The target was a PRD domain-containing protein from Bacillales. Its site was a stretch of helices and adjoining loops, where hydrophobic side chains lay beside acidic ones.

Target sequence: MEGKVQELYRKSENYELCVEVMQFTENLLRQEHIQTTDAQKLSLLSHLSAMVYRSTHKERIEPIDKHLFQEVSKQSIEMAEKVCNRLTDLHEDEKYLLSIHFETAKMKD

Starting nanobody (VHH): QLQLVESGGGLVQAGGSMRLSCAASRNIILFTMGWHRQAPGKQRELVAKIDVDGTDYADSVKGRFTISRDNTKNTVYLQMNSLKVEDTAVYYCAARDLKTKETYWGQGTQVTVSS

This is the structural model for those sequences.
Amino acid sequence: MEGKVQELYRKSENYELCVEVMQFTENLLRQEHIQTTDAQKLSLLSHLSAMVYRSTHKERIEPIDKHLFQEVSKQSIEMAEKVCNRLTDLHEDEKYLLSIHFETAKMKD
Amino acid sequence: QLQLVESGGGLVQAGGSMRLSCAASRNIILFTMGWHRQAPGKQRELVAKIDVDGTDYADSVKGRFTISRDNTKNTVYLQMNSLKVEDTAVYYCAARDLKTKETYWGQGTQVTVSS
């Protein structure tokens, strides 16, 4: 796990920023009482690494169909928005893609 | 409630290719989608799955099969290349709700690979 984590930080091409964003995200998950498995943490880090890369290189994603995300909770979208706001030059739709990671980490009611 | 309908099965010669489709009755963004197969006299086995965390494949199909999805069409695909007689089975689409952990199954589509 540690070797893969280091590889993902490096792939972001802004190692220190990616570490900061991942730490911010983990704190946010803790505040919201959301527990994640190691596999979920790696998937989340992989996504965050890609976001940091896009922010650093000003490489925007294609616009997405926001209608597909109507079943994603406001909590998950708001958490994702807070994380996205730590970065610059991201497409506004990045929060929807990231929100899936938060939404799927929640426990069954 | 989620309903799944498979299509694309049939007869194909060994070494050939075939693409299976699975149409879902609703949005699948929060599901793990997958393909399972069951050969006569054998247990149903996972072939491939896809969700927000990525894709995963059975060892027997790695490099030959590709799972993909189009969320705008609520559809999952299984591209099967370099087919072998051993791939002959009924293929089932499956969806696992990532929040409730409930699993939904399609009716299956027959794939027959002839030598």

All structures and binding effects described here were predicted by computation, not measured. Residues were numbered sequentially along each chain, without an antibody scheme.

In the starting binder's CDR1, R26 formed a salt bridge with target E71, and N27 hydrogen-bonded to the backbone of target L68. Binder I29 rested on target F69 and I100, and binder L30 on target E71 and E103. In CDR2, V52 covered target I100, H101 and T104, while D53 hydrogen-bonded to target S43. In CDR3, L98 touched target T104 and K99 paired with target E103.

Design 1 carried I29→L in CDR1, which was expected to help. Leucine lay against target F69 and I100 just as isoleucine had. Elsewhere, binder K101 reached target D109 and binder L98 left target T104. The contacts did not clearly explain the gain, though leucine's different branching may have fitted the patch better. This became the running best.

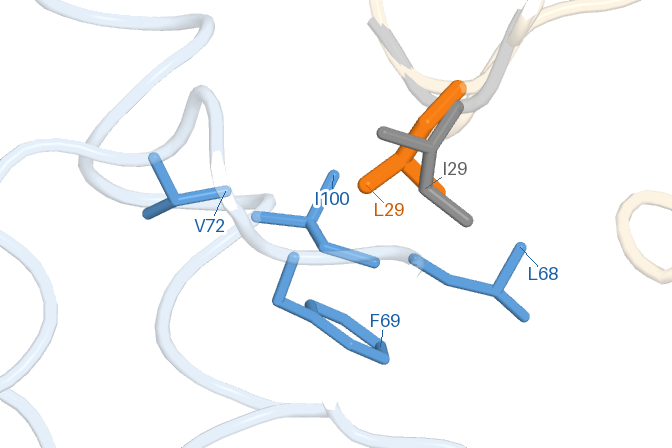
I29→L beside target L68, F69, V72 and I100, with the old side chain gray, the new one orange and target residues blue. The close-ups each come from a single predicted structure, whose polar contacts are dashed; only those that persist from model to model count as bonds in the text.

Design 2 combined V52→T in CDR2 with K101→Y in CDR3, and predicted affinity decreased. Threonine kept target I100 but lost valine's contacts with H101 and T104 and its backbone hydrogen bond to S43. Lysine had hydrogen-bonded to the target backbone at M107 and D109, whereas tyrosine only grazed target Q40. Either loss could have mattered, and neither mutation was kept.

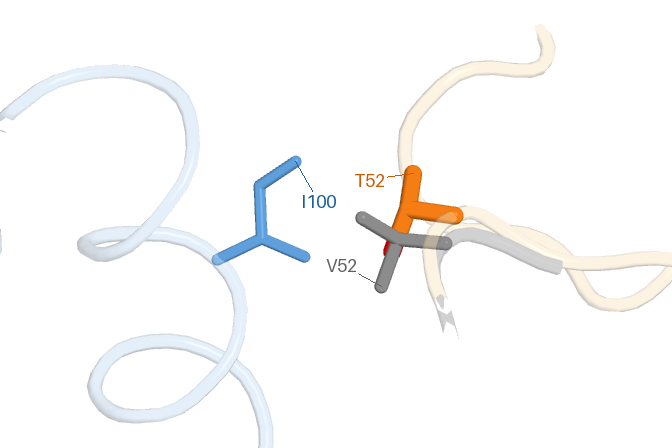
V52→T near target I100, with the old binder laid onto the new pose.

In design 3, L29→F was computed to be strongly unfavorable. Leucine had nestled against target F69 and I100, but the variant could not be placed reliably on the target. Since phenylalanine is also hydrophobic, its larger, rigid ring was the likely problem. L29 stayed.

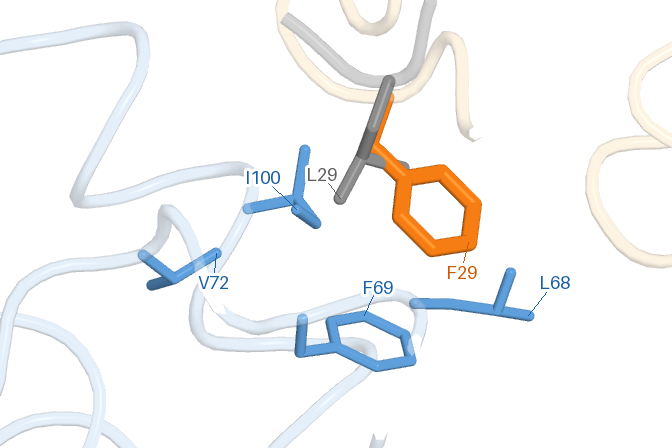
L29→F among target L68, F69, V72 and I100.

Design 4 introduced V52→H in CDR2 and K99→R in CDR3, a pair predicted to be helpful. Histidine kept target I100 and H101 while giving up valine's contacts with T104 and S43. In the running best, K99 had leaned on target M107; arginine instead formed salt bridges with target E71 and E103, plausibly because its broad charged group could span both. Binder framework N71 also met target L68, and binder L98 regained target T104. The mutations' contributions could not be separated, and both entered the running best.

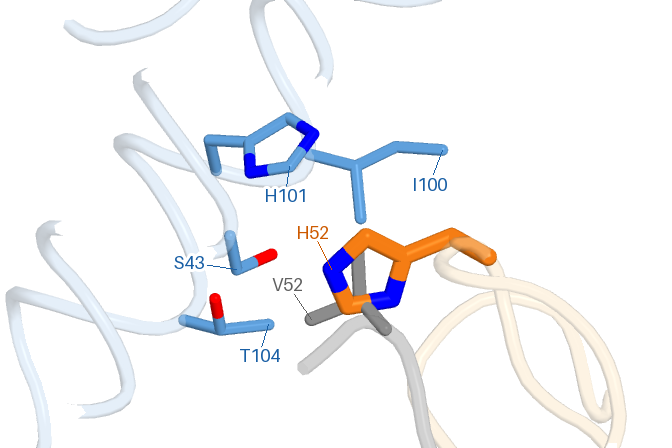
V52→H with target S43, I100, H101 and T104.

Design 5, D53→Q in CDR2, left predicted affinity about the same. Aspartate's hydrogen bond to target S43 gave way to simple packing, and binder H52 picked up target T104. The hydrogen bond therefore seemed replaceable, but with no clear gain the running best retained D53.

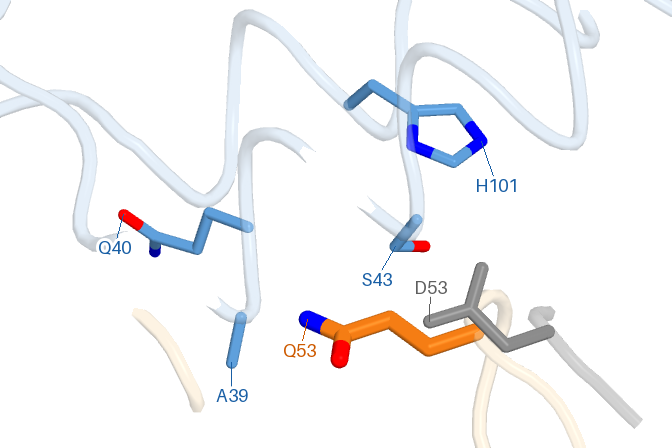
D53→Q near target A39, Q40, S43 and H101.

Design 6 paired H52→M with D53→S and was expected to hurt considerably. Methionine kept histidine's contacts with target I100 and H101 and added T104. Serine lost the hydrogen bond to target S43, hardly reaching it or Q40, and binder framework T72 came away from target L68. Losing the histidine ring or shortening its neighbour may have outweighed the added packing. The pair was dropped.

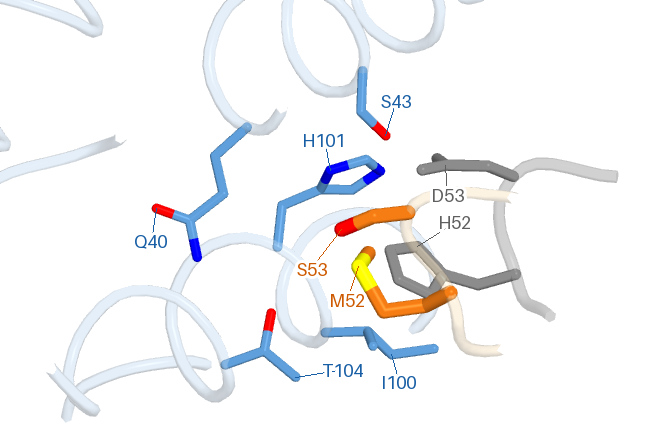
H52→M and D53→S with target Q40, S43, I100, H101 and T104.

With R26→K in CDR1 and R99→H in CDR3, design 7 showed a large decrease in predicted affinity. Lysine kept the positive charge but not the salt bridge to target E71, and found no lasting partner. Histidine hydrogen-bonded to target E103 and touched M107, in place of arginine's bridges to E71 and E103. The binder also lost packing on target L68 and T104, although its R96 paired with target D109. Weaker pairing with the glutamates was a plausible cause, and both arginines stayed.

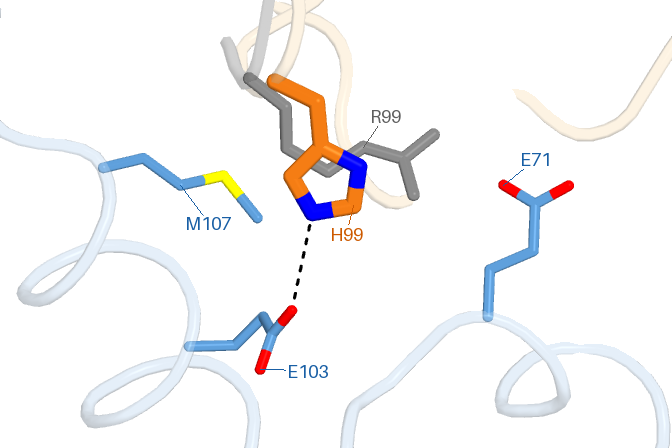
R99→H near target E71, E103 and M107, with the old binder superposed on the new pose.

Design 8 made N27→T in CDR1 and H52→L in CDR2, together predicted to be very harmful. Threonine lost asparagine's hydrogen bond to the target L68 backbone and only brushed L68 and E71. Leucine preserved the packing on target I100 and H101 and added a backbone hydrogen bond to S43. This cast suspicion on position 27 without isolating it. The running best was unchanged.

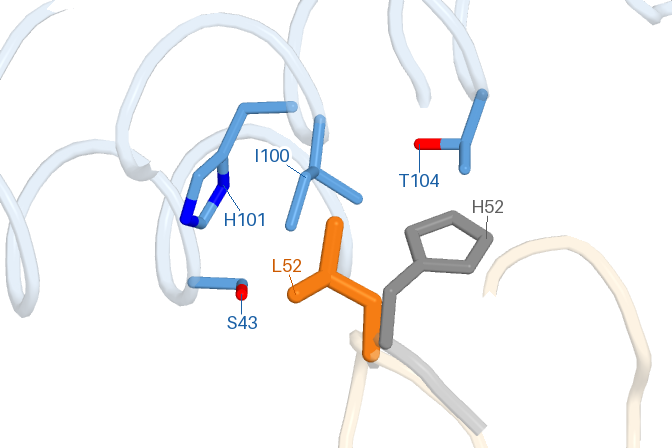
H52→L with target S43, I100, H101 and T104, the old binder laid onto the new pose.

Design 9 changed CDR3 with L98→S and K101→R, and predicted affinity increased. Serine exchanged leucine's packing on target T104 for a hydrogen bond to its backbone, while arginine settled against target M107, which lysine had by then only skimmed. Binder L30, D53 and R99 gained packing on target T104, S43 and K106, respectively. A smaller residue at 98 may have let the loop sit closer. Both mutations were carried into the running best.

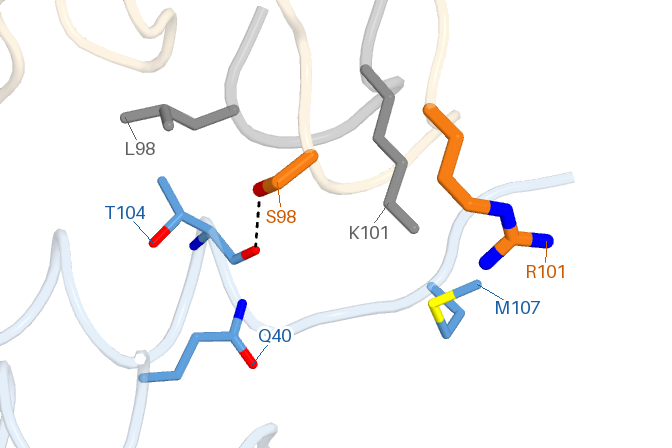
L98→S and K101→R beside target Q40, T104 and M107.

In design 10, N27→I alone was expected to hurt badly. Asparagine had hydrogen-bonded to the target L68 backbone, which an isoleucine side chain cannot do, and the variant had no dependable binding pose. That suggested the bond helped anchor CDR1. N27 was retained.

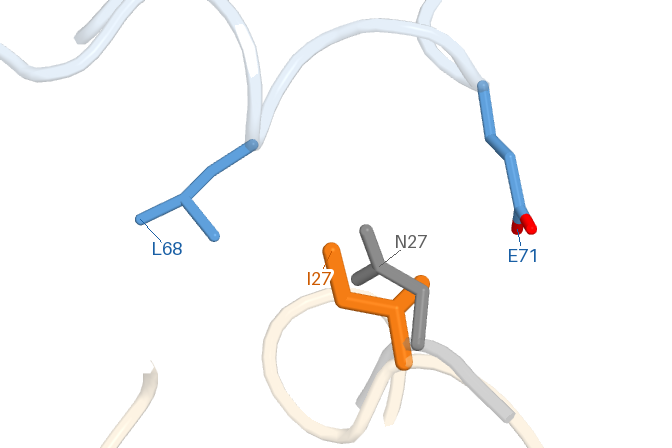
N27→I near target L68 and E71, with the variant laid onto the earlier design's pose.

Design 11, with S98→L and R101→Q, was computed to be highly unfavorable. Leucine touched target T104 without serine's hydrogen bond, and glutamine let go of target M107. Binder R99 switched its salt bridge from target E103 to E71, losing its packing on K106 and its backbone hydrogen bond with K108. The disturbance thus appeared to spread along CDR3, and neither mutation was kept.

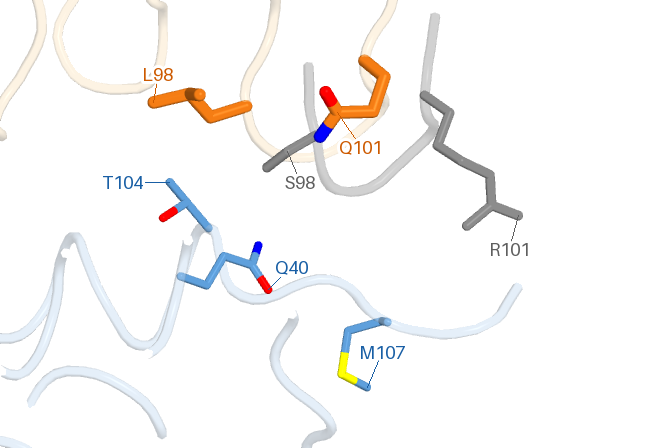
S98→L and R101→Q with target Q40, T104 and M107.

Design 12 joined L30→I in CDR1 to H52→V in CDR2 and was predicted to be harmful. Leucine had lain against target E71, E103 and T104, but isoleucine made only glancing contact, perhaps because it branches nearer the backbone. Valine covered target I100 and H101 as histidine had. The visible loss was at position 30, though either mutation could have contributed. Both were set aside.

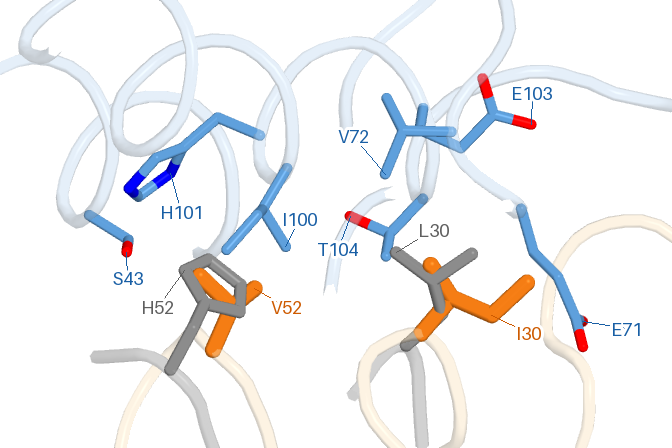
L30→I and H52→V among target E71, I100, H101, E103 and T104.

In design 13, L29→I and D53→T were predicted to be harmless, with no clear gain. Isoleucine kept target F69 and I100 and added L68. Threonine touched target S43 without aspartate's hydrogen bond, and binder L30 lost target T104. Leucine's earlier advantage was not evident in this combination, and the running best stood.

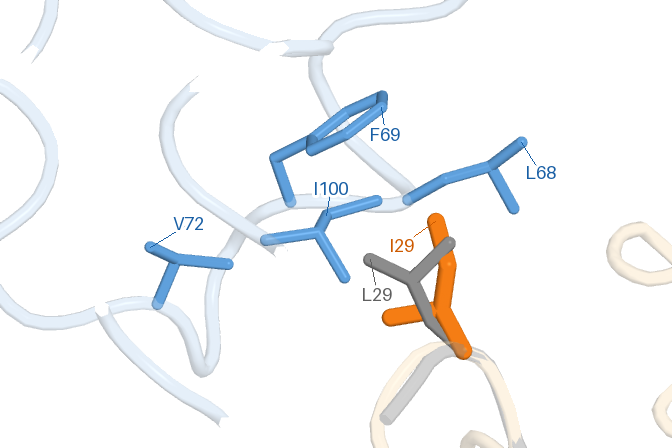
L29→I against target L68, F69, V72 and I100.

Design 14 carried L29→D and D53→N, and predicted affinity decreased sharply. The pose was too uncertain to show what replaced leucine's packing on target F69 and I100 or aspartate's bond to target S43. Because position 53 had accepted glutamine and threonine, a charge facing the hydrophobic patch at position 29 was the likelier cause. Neither mutation went forward.

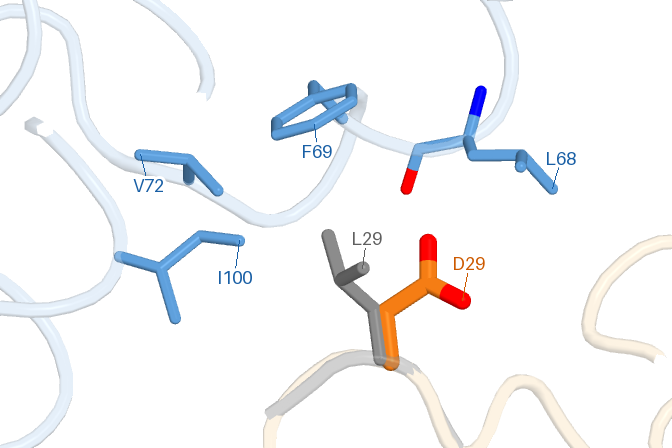
L29→D near target L68, F69, V72 and I100, with the variant superposed on the earlier design's pose.

Design 15 combined S98→L with R101→G and was computed to be unfavorable. Leucine again replaced the hydrogen bond to target T104 with packing, and glycine had no side chain to lay on target M107. Binder R99 again traded target E103 for E71, while binder L30 and D53 lost packing on target T104 and S43. The repeated shift hinted that leucine at 98 repositioned the loop, although R101 had been removed both times. The running best kept S98 and R101.

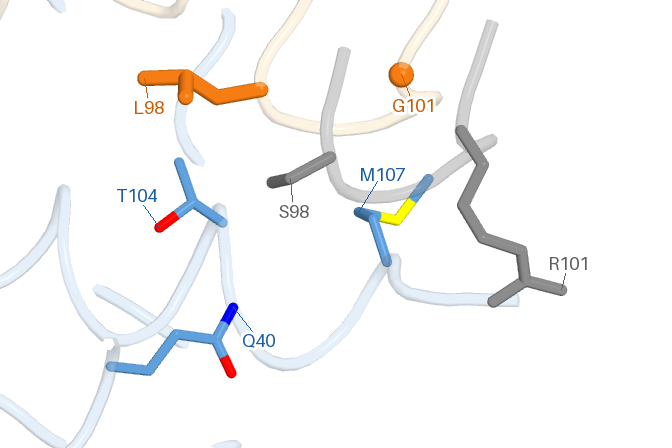
S98→L and R101→G beside target Q40, T104 and M107.

In design 16, R99→Q was predicted to be severely harmful. Arginine had formed a salt bridge with target E103, stretched along E103, T104, K106 and K108, and shared a backbone-to-backbone hydrogen bond with K108, despite that lysine's nearby positive charge. With glutamine, no trustworthy pose emerged, suggesting that arginine's charge, reach or both were needed. R99 stayed.

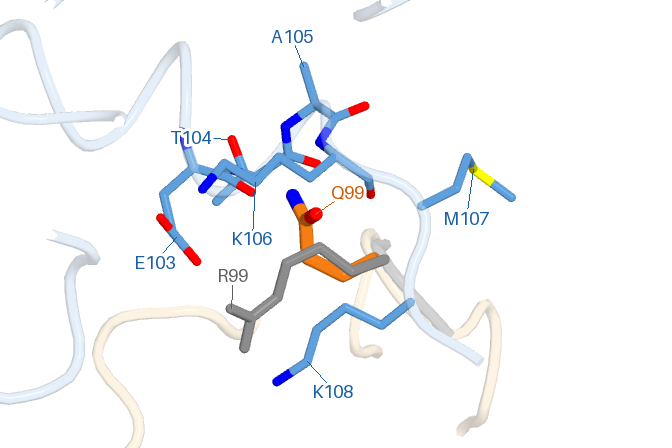
R99→Q beside target E103 through K108, with the variant laid onto the earlier design's pose.

The best overall was design 9, which carried I29→L, V52→H, L98→S, K99→R and K101→R. Its predicted binding was far better than that of the start, and its interface was modelled with confidence.

Final sequence: QLQLVESGGGLVQAGGSMRLSCAASRNILLFTMGWHRQAPGKQRELVAKIDHDGTDYADSVKGRFTISRDNTKNTVYLQMNSLKVEDTAVYYCAARDSRTRETYWGQGTQVTVSS

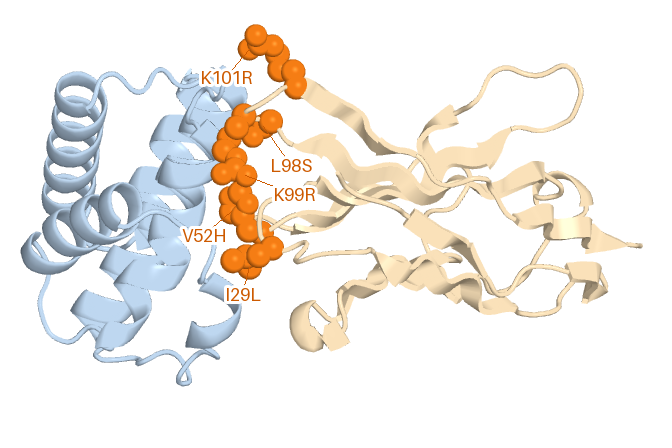
The whole final complex, with the target pale blue, the binder pale orange and side chains that differ from the start as orange spheres.

The predictions favored a binder that gripped the target's hydrophobic patch and paired with the neighbouring glutamates. In CDR1, this meant leucine at 29 on target F69 and I100, with isoleucine a workable alternative, and asparagine at 27 bonded to the target L68 backbone. In CDR3, it meant arginine at 99 against target E103. Single mutations supported these three positions.

Evidence from paired mutations favored binder R26 for target E71, leucine at 30 across target E71, E103 and T104, and histidine at 52 on target I100 and H101. It also favored a small hydrogen-bonding serine at 98 for the target T104 backbone, together with a long arginine at 101 on target M107. Binder position 53 was more permissive, accepting aspartate, glutamine or threonine beside target S43.

The changes to avoid in the binder, according to the predictions, were an aromatic ring or probably a charge at 29, a hydrophobic or branched replacement at 27, and a shorter, neutral side chain at 99. Even conservative swaps such as R26→K and L30→I lost modelled contacts, so shape and reach appeared to matter alongside chemical class.